The starting design was an 81-residue, three-helix minibinder set against an MPN domain-containing protein from Sphingomonadaceae. All structures and binding effects described here were computed, and none is an experimental finding.

Target sequence: MSSIPVAPPRAAFRKLDAEHVAIALFAPIRDLATEVAMFAYVDSDWRLLGVRTRPSNETGTVDVPIRAIVADALVFDAAGVVMAHNHPSGDPTPSEGDRALTRRLARALDGVGVRLIDHLVLAGPETASFRRIGLL

Starting binder: MELTEEEKEYLEKKKKQLKELFREAYKLLREGKSIQDEADALLDVYEEMISYLVKRGISHSKAKEIVLAVFKEARKEEKKQ

Structure prediction before any mutation:
């Protein structure tokens, strides 16, 4: 459904070299009524190579298609991935499912030489960062 | 690390296969079309190459290094089109 890679976005998002730029890129999912994930693929100079939007499983099962994300990283020639998803509840606290998925994804990406740079949780006006809270 | 002649021949064959997959994937990307099948195939080839080298006694870490270098080479040539 939203699995088609896109060309590099507008000049405002040419480089994702600061958290606030990434947050602005991910803003479209922040206030959605259902959970949605976004994945931004970057090169070693932080240049945005592509973006993917995917529904995530709300039951907490790790059913995000990790294989598809790893395969995208190979096609884009990515050095890193920044991901985000929203919590319609407004609570930015990562769930146990979010944490388990993030660890699995980080390991899978490392298997192809790609770094999971961060996982942002967008919840109402708040944003939690896995990197900042020590979960990455 | 020393690759045998058989291993070198295998890797060259896989590089040709990878070039074709990357060529198609980049064509579809330019056309705004799905690359899901091509991306899945690329990852299948990655896993096959790792398995091949590990079964021949190459450490997983070294196999990863070798396979990623082949991917980088195949990708580089096809991105320039």
């Amino acid at each position: 459904m939203s699995s088609i890679p896109v060309a590099p976005p507008r000049a405002a998002f040419r480089k994702l070299d600061a958290e606030h730029v990434a947050i602005a890129l991910f803003a479209p999912i922040r206030d959605l009524a259902t959970e949605v994930a976004m994945f931004a693929y970057v090169d070693s100079d932080w240049r945005l190579l592509g973006v993917r939007t995917r529904p995530s499983n709300e039951t907490g099962t790790v059913d995000v298609p990790i294989r598809a994300i790893v395969a995208d990283a190979l096609v884009f020639d990515a050095a890193g991935v920044v991901m985000a998803h929203n919590h319609p509840s407004g609570d930015p606290t990562p769930s146990e499912g979010d944490r388990a998925l993030t660890r699995r994804l980080a390991r899978a990406l490392d298997g192809v030489g790609v770094r999971l740079i961060d996982h942002l949780v967008l919840a109402g006006p708040e944003t939690a960062s896995f990197r900042r809270i020590g979960l990455l | 690390m020393e690759l045998t002649e058989e291993e070198k021949e295998y890797l060259e064959k896989k590089k040709k296969q990878l070039k074709e997959l990357f060529r198609e994937a980049y064509k579809l990307l330019r056309e705004g079309k799905s690359i899901q099948d091509e991306a899945d195939a690329l990852l299948d080839v990655y896993e096959e190459m790792i398995s091949y080298l590990v079964k021949r006694g190459i450490s997983h870490s070294k196999a990863k290094e070798i396979v990623l270098a082949v991917f980088k080479e195949a990708r580089k040539e096809e991105k320039k089109q």

Binder helix 2 lay across a target helix, with A39 on target A71, L43 on target R67, V70 and A71, and both D44 and E47 salt-bridged to target R67. Binder Y46, K64 and L68 held the target's D110–V112 stretch. Binder I35 and F71 rested on target V75 and L74 respectively, Y26 hydrogen-bonded to the target V75 backbone, and R75 and K79 paired with target D77. Each design below was made from, and compared with, the best one so far, which I call the template.

The first change to the binder was Y26F+D40M, and the predicted outcome was a large improvement. In helix 1, F26 gave up the tyrosine's hydrogen bond and only grazed target V75. In helix 2, M40 packed against target R67, which the aspartate had hardly reached. Binder L43 and Y46 also picked up target L74. Better nonpolar packing is a plausible cause, though this design could not divide the credit between the edits. It became the template.

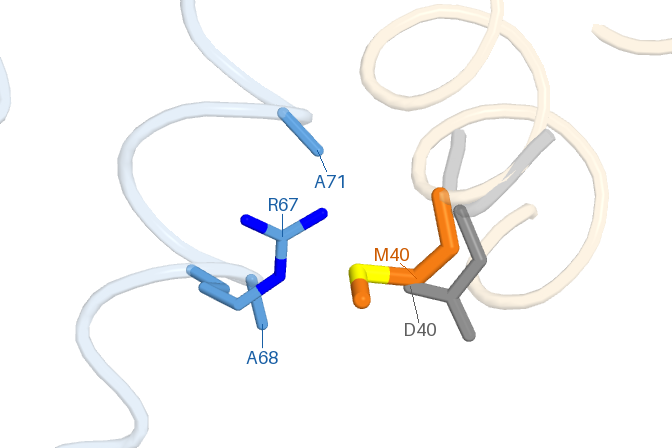
D40M beside target R67, A68 and A71, with the old side chain gray, the new one orange and target residues blue. Dashes in these pictures mark polar contacts in a single prediction; the description keeps to bonds found in a majority of the models.

Once A39M was in the sequence, predicted affinity was much lower. Binder A39 had sat directly on target A71, and with methionine there the binder could not be placed reliably. Two facing alanines let helices approach closely, so the longer side chain probably had no room.

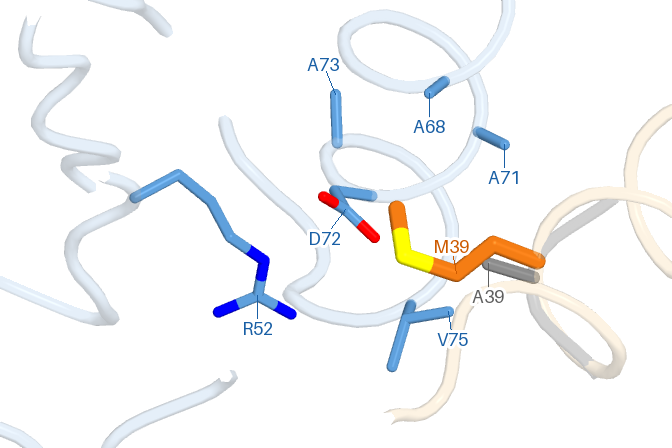
A39M laid onto the template's pose, near target A68, A71, D72 and V75.

With R75E introduced, the computed verdict was severe impairment. In helix 3, the arginine had hydrogen-bonded to the target L74 backbone and salt-bridged to target D77. Glutamate cannot donate that bond and would repel D77. The binder took a different pose, with E75 against target R30 and near the like charge of target D31.

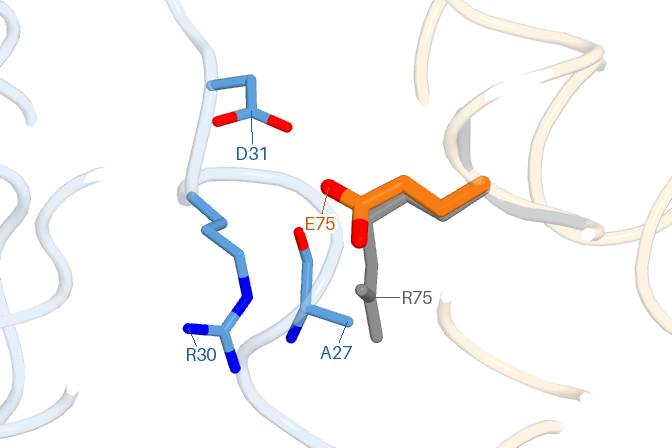
R75E near target A27, R30 and D31, with the old binder laid onto the new pose.

Binding was next examined for M40D, and the prediction was a large loss relative to the template. D40 made a salt bridge and a backbone hydrogen bond with target R67, but the methionine's packing went, as did binder L43's contact with target L74. Since F26 stayed in place, this showed that M40 mattered in its own right. Covering the arginine's hydrocarbon stem seemed worth more here than pairing with its charge.

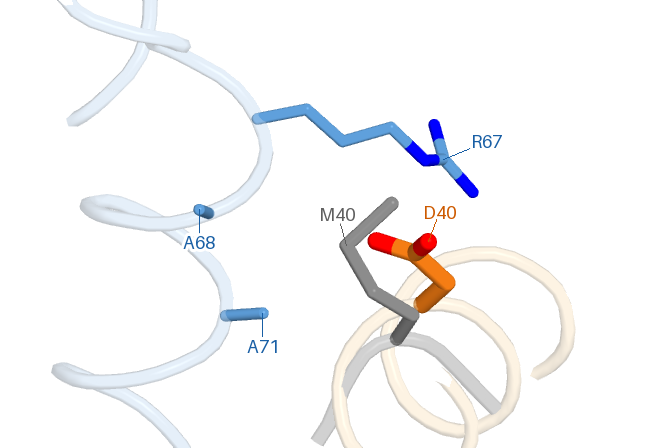
M40D beside target R67, A68 and A71.

Judged against the template, D44Y conferred improved binding in the model. The helix 2 salt bridge to target R67 disappeared, and the tyrosine only brushed that residue. Binder R75 also rearranged, trading its L74 hydrogen bond and D77 salt bridge for packing on target V75 and hydrogen bonds to the target V75 and F76 backbone. The contacts gave no clear reason for the gain, although binder E47 may have been partner enough for R67. This became the template.

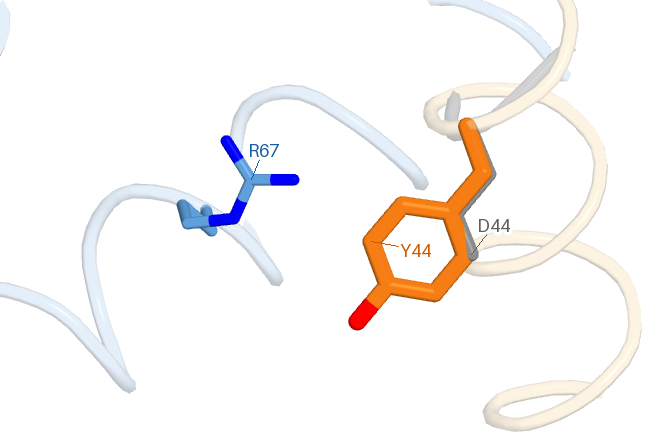
D44Y beside target R67.

The next design was Y44D+V45I+Y52F+A74V, and it was predicted to bind more tightly than the template. D44 recovered its salt bridge to target R67, and binder R75 returned to its earlier contacts with target L74 and D77. Binder I45 and F52 in helix 2 and V74 in helix 3 made no consistent contact with the target. Being more hydrophobic, they may have firmed up the binder's own fold, but no edit was isolated. All four were carried into the new template.

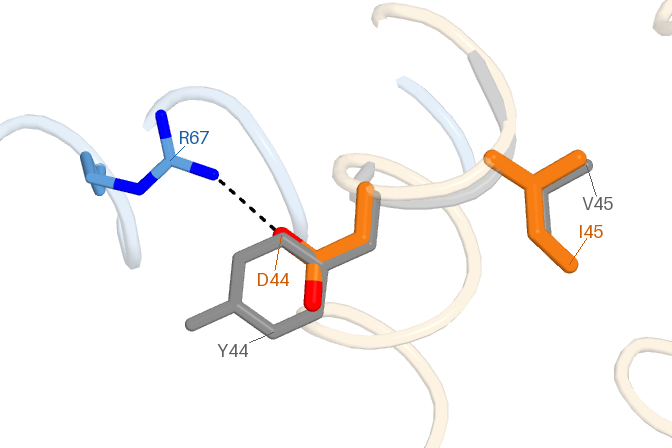
Y44D and V45I, with target R67.

The binder was then given A39V, and the predicted outcome was a steep decline. The alanine's fit against target A71 gave way to a complex with no dependable arrangement. Valine adds just two methyl groups, but it branches next to the backbone, and apparently even that was too bulky.

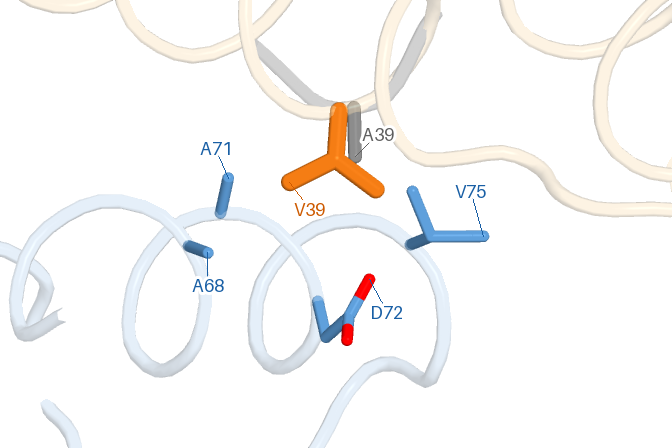
A39V laid onto the template's pose, near target A68, A71, D72 and V75.

Once K72I was in place, computed affinity fell sharply. In this template, K72 on helix 3 formed a salt bridge with target D77, alongside binder R75. Isoleucine found no lasting partner and the pose changed, suggesting that the lysine had helped to position the binder.

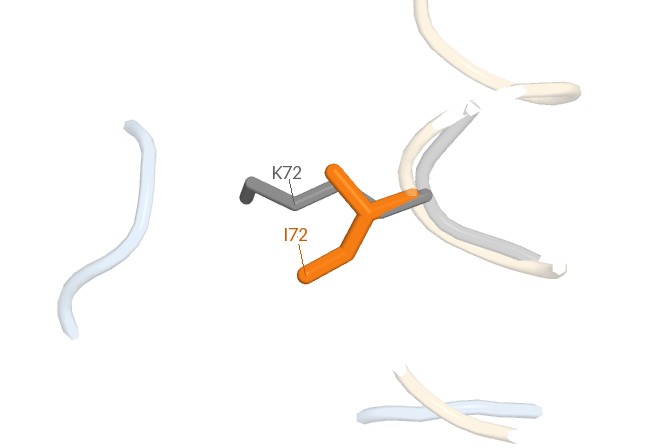
K72I, with the old binder laid onto the new pose and no target residue close enough to draw.

For A25S+F26L+L43F+E47R, the modelled verdict was heavy impairment. No trustworthy pose emerged. Binder A25 and F26 had only skimmed target V75, whereas L43 had nestled among target R67, V70, A71 and L74, and E47 had paired with target R67. A ring could crowd the leucine's site and an arginine would face a like charge, but the blame could not be assigned.

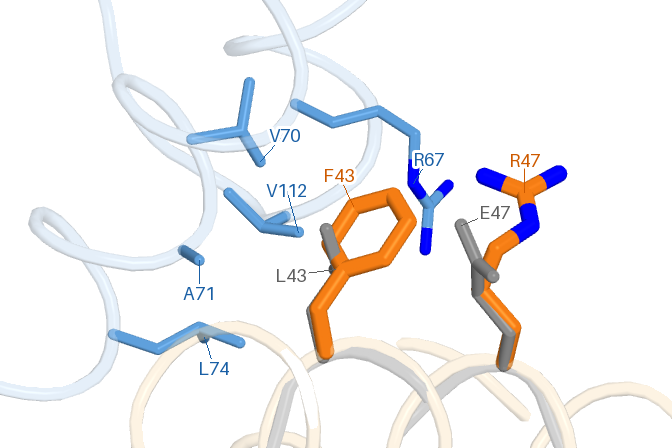
L43F and E47R laid onto the template's pose, near target R67, V70, A71, L74 and V112.

When A39I+K64E+R75Q+K76E was examined, the result was a large predicted loss. The model could not settle on a complex. These edits added bulk opposite target A71, removed the lysine that hydrogen-bonded to the target D110 backbone, and took away a charge partner of target D77. Binder K76 had no regular target contact. Enlarging position 39 fitted the earlier losses, though the other edits could have contributed.

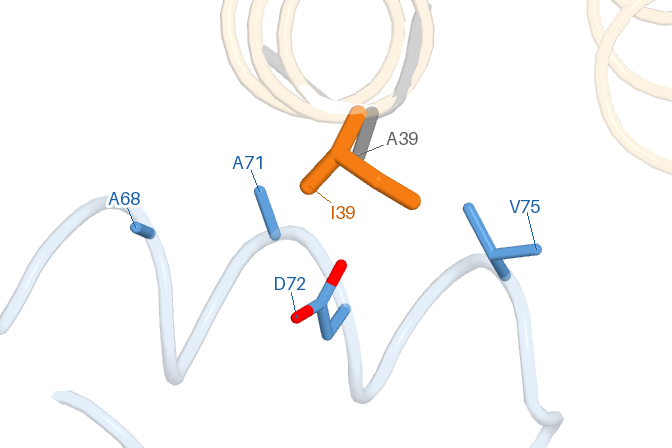
A39I laid onto the template's pose, near target A68, A71, D72 and V75.

Compared with the template, F22Y+A39Y conferred greatly diminished predicted binding. Again the binder's placement was uncertain. Binder F22, in helix 1, had lightly touched target L74 and V75. A tyrosine in the alanine's narrow space against target A71 could have been enough to cause the loss, so this design said little about position 22.

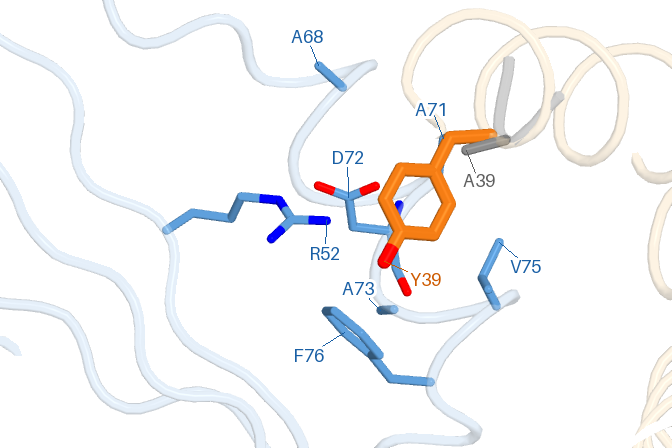
A39Y laid onto the template's pose, near target A71, D72, V75 and F76.

Y46H was evaluated next and came out a far looser binder in the prediction. Histidine still packed on target L74 and V112 from helix 2, but lost the hydrogen bond to the target G111 backbone. Binder L68 slipped off target V112, binder K64 gained packing on target G111, and binder R75 shifted from the target L74 backbone to V75. Tyrosine probably suited the site because its ring covered the nonpolar patch while its hydroxyl reached a backbone group too distant for histidine.

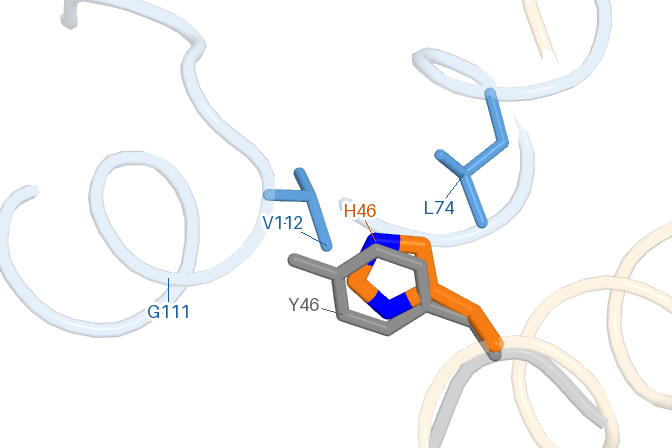
Y46H beside target L74, G111 and V112.

Another change was F26M+M40E+K72P+R75A, whose computed outcome was a major decline. There was no credible pose to inspect. The edits removed two of the binder's salt bridges to target D77, put an acid where M40 had covered target R67 and A68, and altered the light touch on target V75. Proline may also have disrupted helix 3, so several causes were possible.

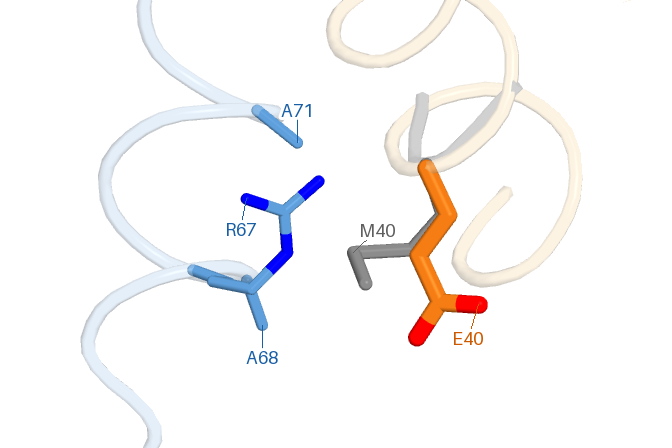
M40E laid onto the template's pose, near target R67, A68 and A71.

With L43I in the sequence, expected affinity was far lower. The leucine had contacted target R67, V70, A71 and L74, and its isomer left the binder without a well-defined position. Isoleucine is similarly hydrophobic but branches one carbon closer to the backbone, so this site appeared to select for shape.

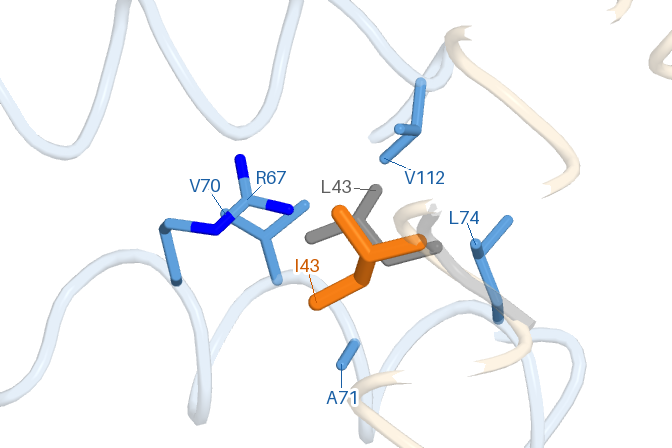
L43I laid onto the template's pose, near target R67, V70, A71, L74 and V112.

Introducing I35S+A39E+Y46S+E47F brought a predicted verdict of severe impairment. No convincing complex formed in the model. The serines replaced the loop isoleucine on target V75 and the tyrosine spanning target L74, G111 and V112. Glutamate put bulk and charge opposite target A71, and phenylalanine could not keep the salt bridge to target R67. Any of these might have hurt.

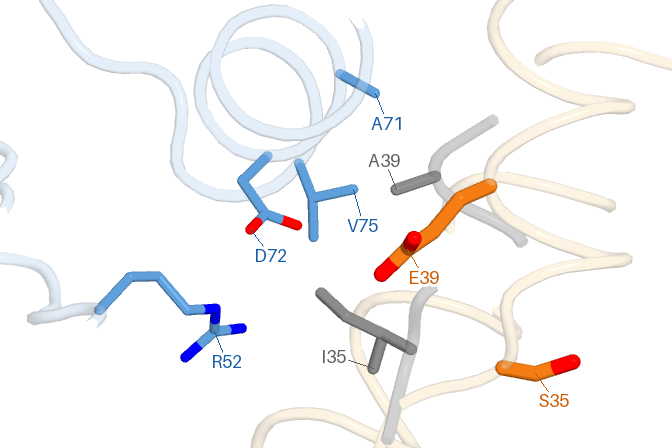
A39E and I35S laid onto the template's pose, near target R52, A71, D72 and V75.

For the I35W+L42N variant, the computed result was a large loss against the template. Where the isoleucine had packed on target V75, W35 spread over target P5, D72, V75 and F76, while binder L29 lost its contact with target F76. In helix 2, L42 had grazed target L74 and V75, and N42 grazed only V75. The tryptophan may have displaced L29, or the asparagine may have weakened the binder's nonpolar packing. Either way, a wider footprint did not ensure a better design.

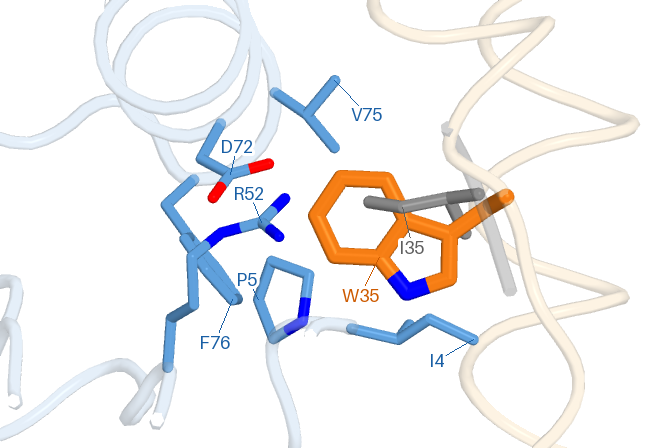
I35W near target P5, D72, V75 and F76.

Set against the template, R75Q conferred much weaker modelled binding. The arginine's contacts with target L74 and D77 vanished as the binder moved to another pose, with Q75 packing on target A27 and R30 and hydrogen-bonding to the A27 backbone. Glutamine is neutral, so repulsion alone probably did not explain the earlier R75E result. The position seemed to need arginine's reach and positive charge.

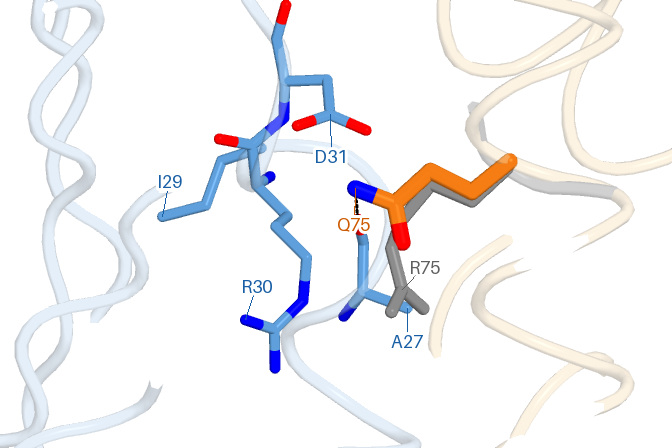
R75Q near target A27, R30 and D31, with the old binder laid onto the new pose.

F22Y was then evaluated alone and was predicted to be a much looser binder than the template. Where phenylalanine had made only glancing contact, tyrosine packed on target L74 and V75 and hydrogen-bonded to the L74 backbone. However, binder L29 lost target F76. Making room for the hydroxyl may have nudged helix 1, but the contacts did not really account for so large a drop.

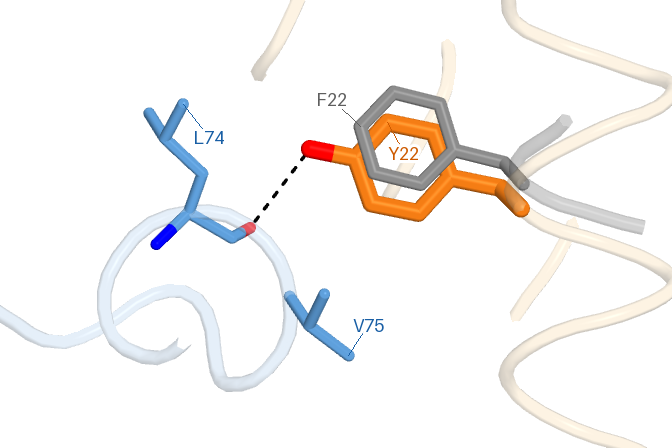
F22Y beside target L74 and V75.

The best design overall was therefore the sixth, which differed from the start by Y26F+D40M+V45I+Y52F+A74V, with position 44 back at aspartate. It had a confidently modelled interface and was predicted to bind far better than the starting design.

Final binder: MELTEEEKEYLEKKKKQLKELFREAFKLLREGKSIQDEAMALLDIYEEMISFLVKRGISHSKAKEIVLAVFKEVRKEEKKQ

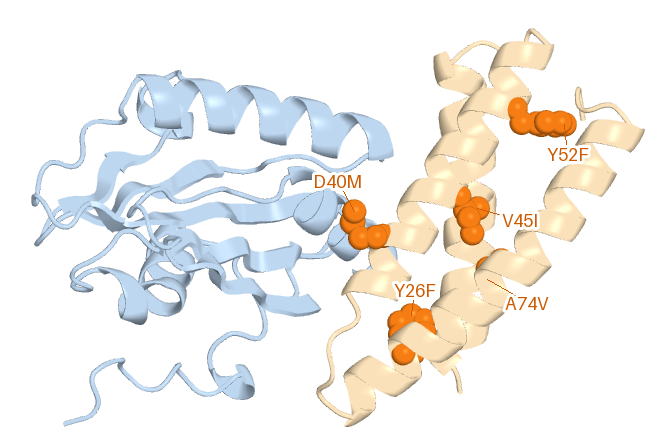
The final complex, with the target pale blue, the binder pale orange and side chains that differ from the start as orange spheres.

For this target, the predictions favored a close nonpolar fit along its R67–F76 helix. On the binder, that meant a small alanine at 39 opposite target A71, leucine at 43, and methionine rather than an acid at 40 over target R67 and A68. Binder L29, I35, L68 and F71 completed the packing, though none was tested alone. The favored polar anchors were binder Y46, reaching the target G111 backbone, and positively charged K72 and R75 beside target D77. Binder E47 and K64 kept their bonds to target R67 and D110 but were only changed in combinations, while position 44 could do without its salt bridge.

The predictions argued against enlarging binder position 39, branching early at 43, swapping the tyrosine at 46 for histidine, adding a hydroxyl to F22, or removing the positive charge at 72 or 75. They also gave little reason to chase an extra hydrogen bond or salt bridge at the expense of packing that was already there.